User: The target is a bacterial protein containing a PadR transcription regulator N-terminal domain.

Its sequence: MKNHRELLKGSTDHLLLSLIEQEPTYGYQLIKEIGKRSGGYFQFKESTLYPALHRLENEGFIEGKWERLPNGQERRYYYLTESGRRVLNEKRNEWLGFSAAVNLVIEPVKVSEGVKF

My starting minibinder, 92 residues long: SEEEILDLLANMKFLLFHMQVRIPGNKKYEEFWEFITEAEEMVETGEFTSEVVEELIRRVEEVDDPSLEEILRRILRNYKRLLEELLREMNQ

Folding the sequences together gives this model.
């Protein structure tokens, strides 16, 4: 469906900003952590996630820095900016409102048992 | 370890992504990306050999471009060093 791509794009940004808020991290770690914490529901590839990180950086929501580790590897670590934090808060509030509204409609209603709805 | 090699390969692809942003449509970058993807599959299937590492090293040298920012070129050379170290470990 066409709307799947739009939903995934919005969710991708929300997932990335939320994980970067929790601690500075890098692209491959983000792919692994999203996959692990979602129980495999989200399985992002570098070809999808790296452009999203680049876009968020260009929009000023995250800041990337090349950092050299003690083992000699160099990675681009991302840090949440002040404007990124504001956007994340907006996305979090939108998700909470949306999910609550959906659940009010789709949860079964008990009838015959006298339970007030 | 397998996870350390996958981490290295994934971060090399991230570097290539940034190089591609600077020089869009560069065939050498696209071909290297595809080779790294194949190498990642070989790690997961137990087919990752010293010959694969030798090819990674050759392609790192092939994609270096004087027009890139020095920070990216330095990081690229650093990945060459890391691959050379990996090759030595595999040959011991």
């Amino acid at each position: 469906m066409k709307n799947h791509r739009e939903l995934l794009k919005g969710s991708t940004d929300h997932l990335l900003l939320s994980l970067i808020e929790q601690e500075p991290t890098y692209g491959y770690q983000l792919i692994k952590e999203i996959g692990k914490r979602s129980g495999g529901y989200f399985q992002f590839k570098e070809s999808t996630l790296y452009p999203a990180l680049h876009r968020l950086e260009n929009e000023g929501f995250i800041e990337g820095k090349w950092e050299r580790l003690p083992n000699g590897q160099e990675r681009r670590y991302y840090y949440l900016t002040e404007s990124g934090r504001r956007v994340l808060n907006e996305k979090r509030n939108e998700w909470l409102g949306f999910s609550a509204a959906v659940n009010l409609v789709i949860e079964p209603v008990k009838v015959s048992e006298g339970v007030k709805f | 370890s397998e996870e350390e090699i996958l981490d290295l390969l994934a971060n090399m692809k991230f570097l290539l992504f940034h190089m591609q942003v600077r020089i869009p449509g560069n065939k050498k970058y696209e071909e290297f990306w595809e080779f790294i993807t194949e190498a990642e599959e070989m790690v997961e299937t137990g087919e990752f050999t010293s010959e694969v590492v030798e090819e990674l090293i050759r392609r790192v040298e092939e994609v270096d471009d004087p027009s890139l920012e020095e920070i990216l070129r330095r990081i690229l050379r650093n990945y060459k060093r890391l691959l050379e170290e990996l090759l030595r470990e595999m040959n011991q």

What is the site like?

Advisor: All structures and outcomes here are computed predictions, with no assay behind them. The target offers aromatic side chains, including Tyr28, Tyr50 and Trp66, among charged ones such as Glu46, Arg75 and Arg76. The binder meets them mainly with helices 1 and 4.

User: Take the start as the working design. Its Leu15 and Leu72 touch target Trp66, and its Arg74 pairs with target Glu74. Is binding up, down or flat after L15R, L72E and R74M?

Advisor: Far down, in the prediction, and no reliable pose emerges. Putting charges against tryptophan may spoil a hydrophobic contact, though the mutations cannot be judged separately.

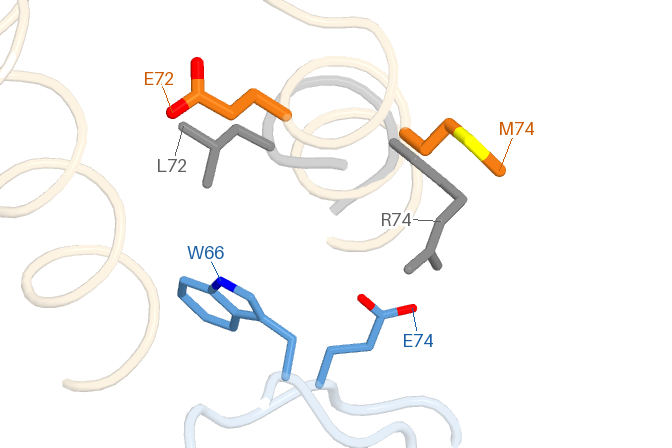
R74M and L72E overlaid on the earlier pose near target Trp66 and Glu74, with old side chains gray, new ones orange and target residues blue. Only one of the repeated predictions is pictured each time, with dashes for its possible hydrogen bonds; only those that persist from model to model count as bonds in the text.

User: Binder Ala10 touches target Tyr28 and Tyr50. Does a variant with A10S, plus L15F and L72F beside target Trp66, hold on more tightly?

Advisor: Seemingly not; its predicted grip stays similar, so it is set aside. Ser10 adds hydrogen bonds to target Glu46 and Tyr50. Phe15 still meets Trp66, while Phe72 only grazes it. Gains and losses may cancel.

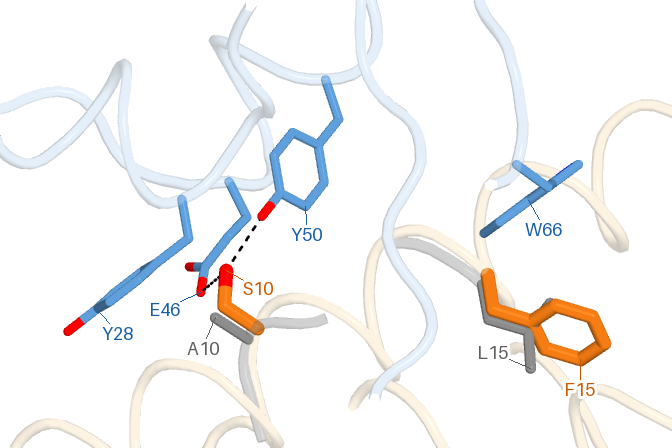
A10S and L15F with target Tyr28, Glu46, Tyr50 and Trp66.

User: In helix 1, Glu3 and Asp7 form salt bridges with target Lys32 and Arg75, and Ala10 rests against target Tyr28. Is the binder worse after E3W, D7Y and A10M?

Advisor: Yes, it is predicted to bind far worse, with no dependable placement. Bulky neutral residues cannot make those salt bridges and may crowd the helix.

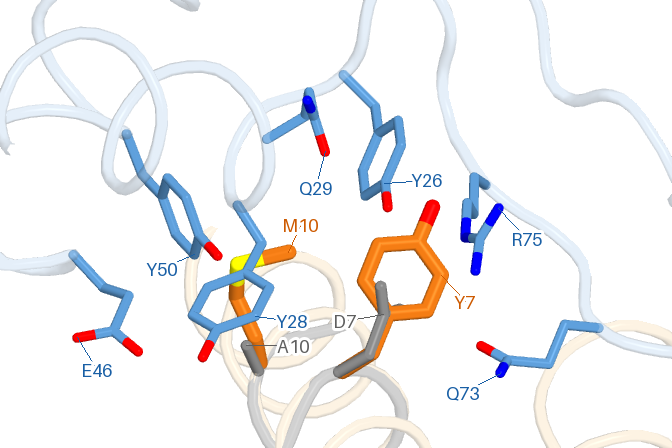
D7Y and A10M overlaid on the earlier pose near target Tyr26, Tyr28, Tyr50 and Arg75.

User: Binder Phe17 lies against target Tyr50, Pro51 and His54. Does F17Y reduce the hold?

Advisor: No, the modelled hold is about the same, and the working design stays. Tyrosine covers the same residues, suggesting that its hydroxyl adds little.

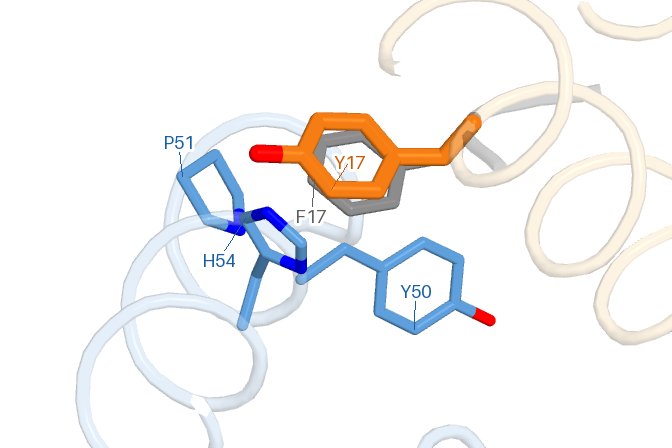
F17Y with target Tyr50, Pro51 and His54.

User: Binder Leu6 grazes target Tyr28, binder Glu62 has no steady partner, and binder Leu82 touches target Gly72 and Gln73. Up, down or flat after L6E, E62K and L82Q?

Advisor: Predicted binding is sharply down, without a clear pose. Losing the leucines may weaken packing at the interface or within the binder.

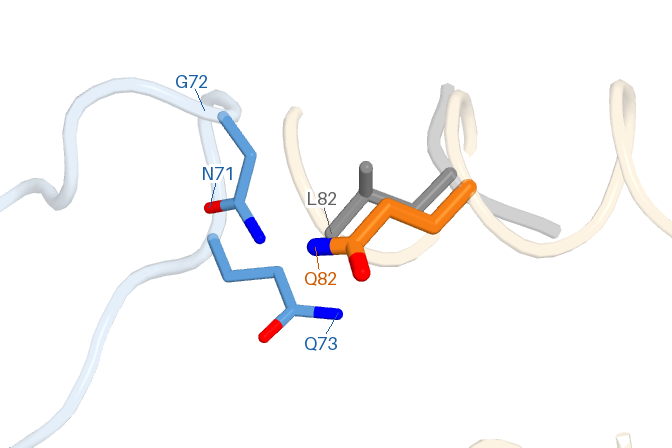
L82Q with target Asn71, Gly72 and Gln73.

User: Arg74, in binder helix 4, pairs with target Glu74 but sits near the target's positive Arg68. Does R74Y tighten the grip?

Advisor: Seemingly not; the computed grip loosens. Tyrosine hydrogen-bonds to Arg68, but the lost salt bridge probably outweighs both that bond and the relief from repulsion.

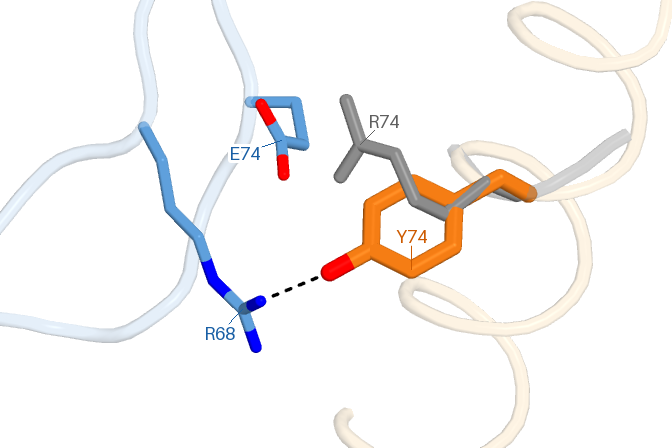
R74Y with target Arg68 and Glu74.

User: His18, in binder helix 1, rests on target Trp66 and Arg76. Is the binder worse after H18Y?

Advisor: No, it is predicted to bind better, and this becomes the working design. Tyr18 touches the same partners. Binder Tyr79 gains contact with target Gln73, while some other contacts drop away. These changes do not clearly explain the improvement.

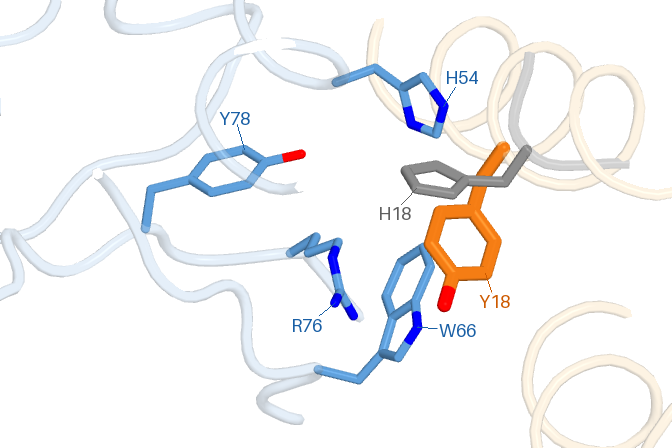
H18Y with target His54, Trp66, Arg76 and Tyr78.

User: Besides touching Gln73, binder Tyr79 hydrogen-bonds to the backbone of target Glu74. Does Y79F weaken the hold?

Advisor: No, the expected hold hardly changes, and Tyr79 stays. Phenylalanine loses that bond and only brushes Gln73, but binder Asn78 gains a bond to the target's Gly72 backbone, perhaps compensating.

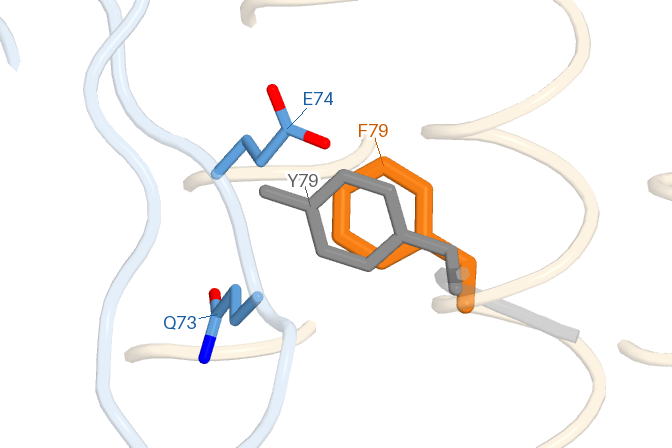
Y79F with target Gln73 and Glu74.

User: Trp33, in binder helix 2, leans on target Glu46 and Tyr50. Up, down or flat after W33F?

Advisor: Flat, by prediction, so Trp33 stays. The smaller ring keeps Glu46 but loses Tyr50, suggesting that this position need not reach it.

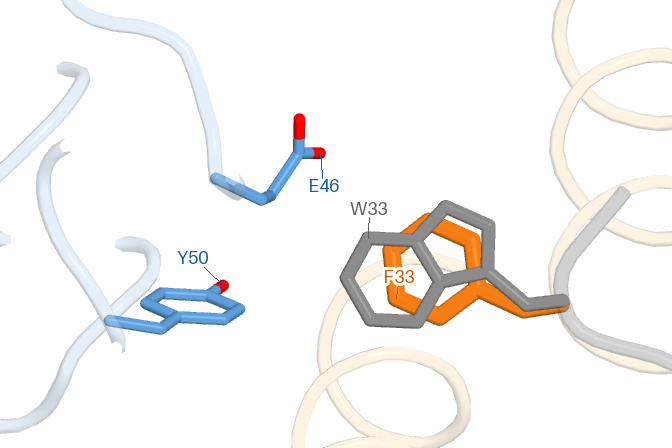
W33F with target Glu46 and Tyr50.

User: Binder Ala10 touches target Tyr28, and binder Lys13 pairs with target Glu46. Neighbouring Phe14 nestles among target Tyr50, Trp66, Arg76 and Tyr78. Does the variant with A10M, K13R and F14I hold more tightly?

Advisor: Seemingly not; its modelled grip loosens greatly. Met10 and Arg13 keep their partners, but Ile14 no longer reaches Arg76 or Tyr78, and binder Asp7 loses target Tyr26 and Tyr28. Isoleucine may leave a gap, or methionine may nudge the helix away.

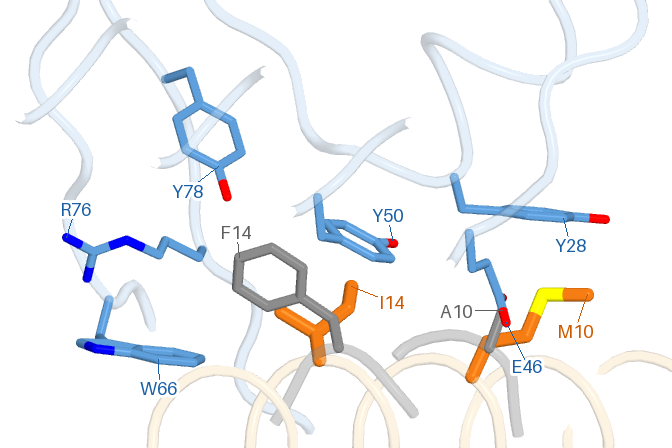
F14I and A10M with target Tyr28, Tyr50, Trp66, Arg76 and Tyr78.

User: Binder Asn11 contacts target Tyr26 and Gln73, binder Ile75 touches target Trp66 and Glu74, and binder Asn78 hydrogen-bonds to that glutamate. Is binding worse after N11Y, I75Y and N78Y?

Advisor: Yes, it is predicted to be much worse, and the complex is uncertain. The added rings may simply not fit.

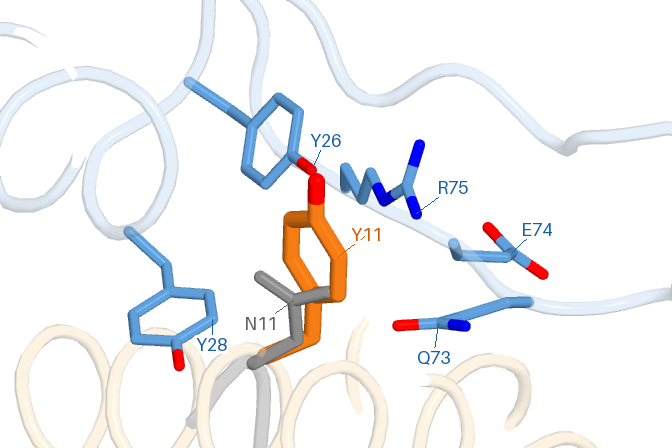
N11Y overlaid on the earlier pose near target Tyr26, Gln73 and Arg75.

User: Binder Tyr18 rests on target Trp66 and Arg76. Does Y18M reduce the hold?

Advisor: No, the computed hold is similar, and Tyr18 stays. Methionine touches both partners, so a ring seems unnecessary here.

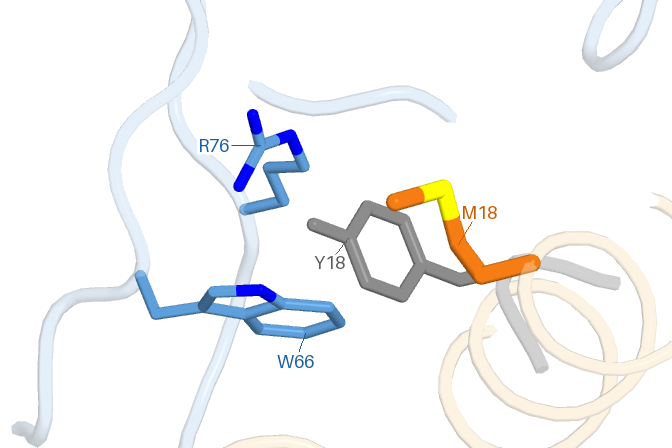
Y18M with target Trp66 and Arg76.

User: At that same tyrosine, is binding up, down or flat after Y18Q?

Advisor: Flat in the prediction, leaving the working design unchanged. Glutamine keeps target Trp66 but loses Arg76. New contacts from binder helix 4 to target Trp66 and Gly72 may make up the difference.

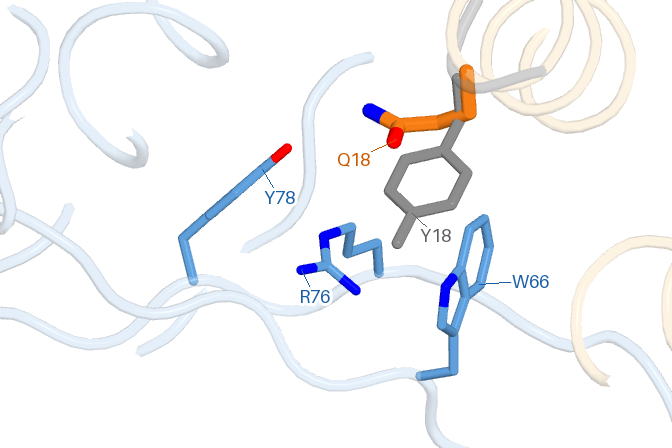
Y18Q with target Trp66, Arg76 and Tyr78.

User: Binder Tyr18 and Ile75 both touch target Trp66, and binder Leu82 meets target Gln73. Do Y18W, I75Y and L82Q tighten the grip?

Advisor: Seemingly not; the predicted grip is far looser, with no trustworthy pose. Crowding around Trp66 is plausible. I75Y and L82Q each appear in an earlier poor variant, but never alone.

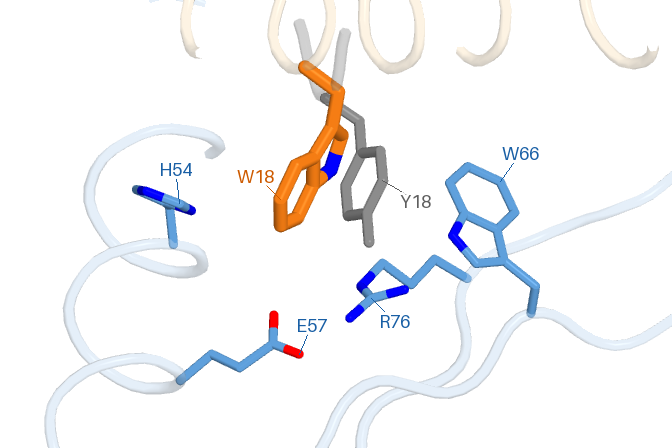
Y18W with target His54, Glu57, Trp66 and Arg76.

User: Binder Ile75 sits against target Trp66 and Glu74. Is the binder worse after I75L?

Advisor: No, it is expected to bind about the same, so Ile75 stays. Leucine keeps both partners despite shifts elsewhere, probably because it is similar in size and equally nonpolar.

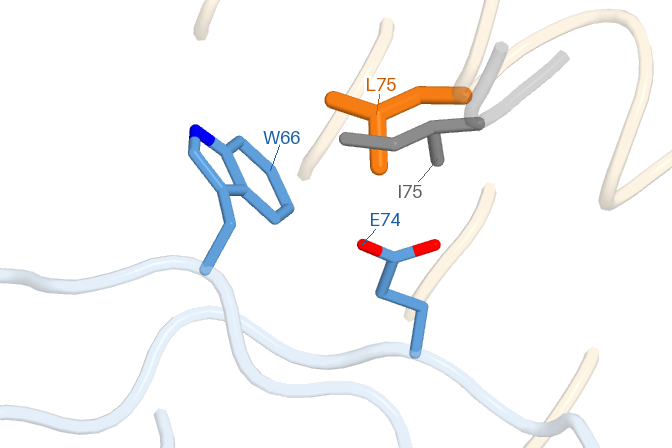
I75L with target Trp66 and Glu74.

User: Binder Phe14 touches target Tyr50, Trp66, Arg76 and Tyr78, and binder Phe17 covers target Tyr50, Pro51 and His54. Binder Glu40 sits near the target's similarly charged Glu46. Do F14E, F17Y and E40K reduce the hold?

Advisor: No, the predicted hold becomes firmer, making this the working design. Lys40 forms a salt bridge with Glu46. Glu14 touches Tyr50 and Tyr78 and hydrogen-bonds to the latter, while Tyr17 keeps the old ring's partners. Turning repulsion into attraction plausibly helps, as may the new hydrogen bond, but no variant isolates either.

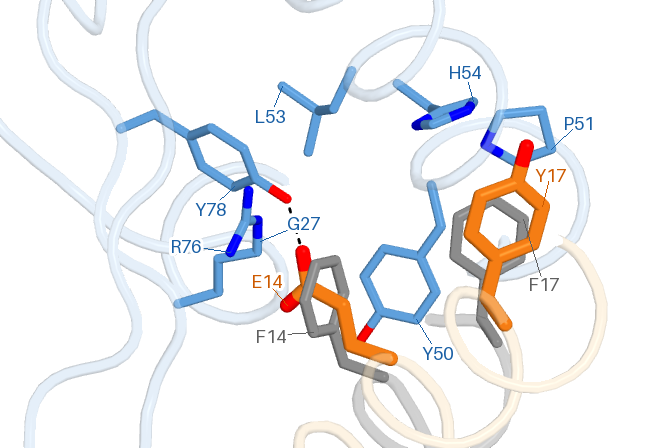
F14E and F17Y with target Tyr50, Pro51, His54 and Tyr78.

User: Binder Tyr18 now hydrogen-bonds to target Glu57, Arg76 and Tyr78, while binder Tyr17 and Val21 touch target His54. Up, down or flat after Y17F, Y18E and V21I?

Advisor: Flat, as modelled, so the working design stays. Phe17 and Ile21 preserve the earlier contacts. Glu18 touches target Trp66 and forms a salt bridge with Arg76, perhaps offset by repulsion from Glu57.

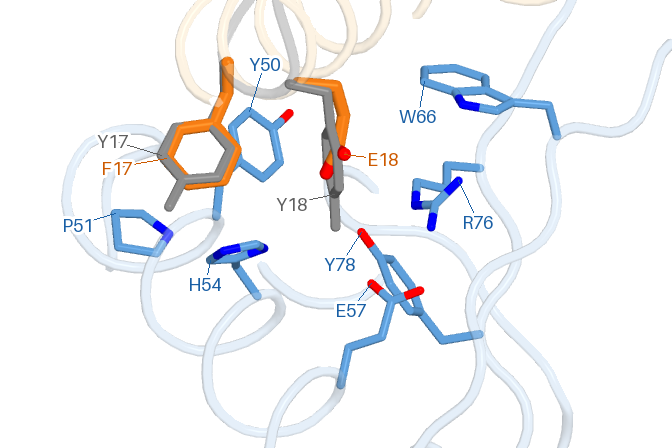
Y18E and Y17F with target Tyr50, His54, Glu57, Trp66 and Arg76.

User: Which design is best overall?

Advisor: The one carrying F14E, F17Y, H18Y and E40K. It is predicted to bind far better than the start, with a confidently modelled interface.

Its sequence: SEEEILDLLANMKELLYYMQVRIPGNKKYEEFWEFITEAKEMVETGEFTSEVVEELIRRVEEVDDPSLEEILRRILRNYKRLLEELLREMNQ

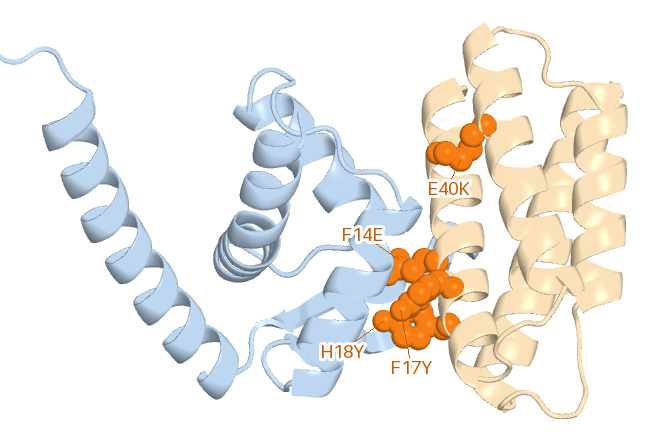
The final complex, with the target pale blue, the binder pale orange and side chains that differ from the start as orange spheres.

User: What does this target want from a binder?

Advisor: The predictions favor an interface led by helix 1, with complementary charges. Binder Glu3 and Asp7 face target Lys32 and Arg75, while binder Lys13 and, from helix 2, Lys40 face target Glu46.

Binder position 10 suits a small residue, and 17 takes phenylalanine or tyrosine. Glutamate at 14 can bond to target Tyr78, though it appears only alongside other mutations. At 18, tyrosine is favored over histidine, with methionine and glutamine doing about as well as tyrosine.

Around target Trp66, the predictions favor keeping hydrophobic residues at binder positions 15, 71 and 75. Elsewhere in helix 4, keep Leu82 and prefer arginine to tyrosine at 74. Avoid combinations that pile bulk into snug positions or make the contacting leucines polar, bearing in mind that those warnings rest on mutations made in groups.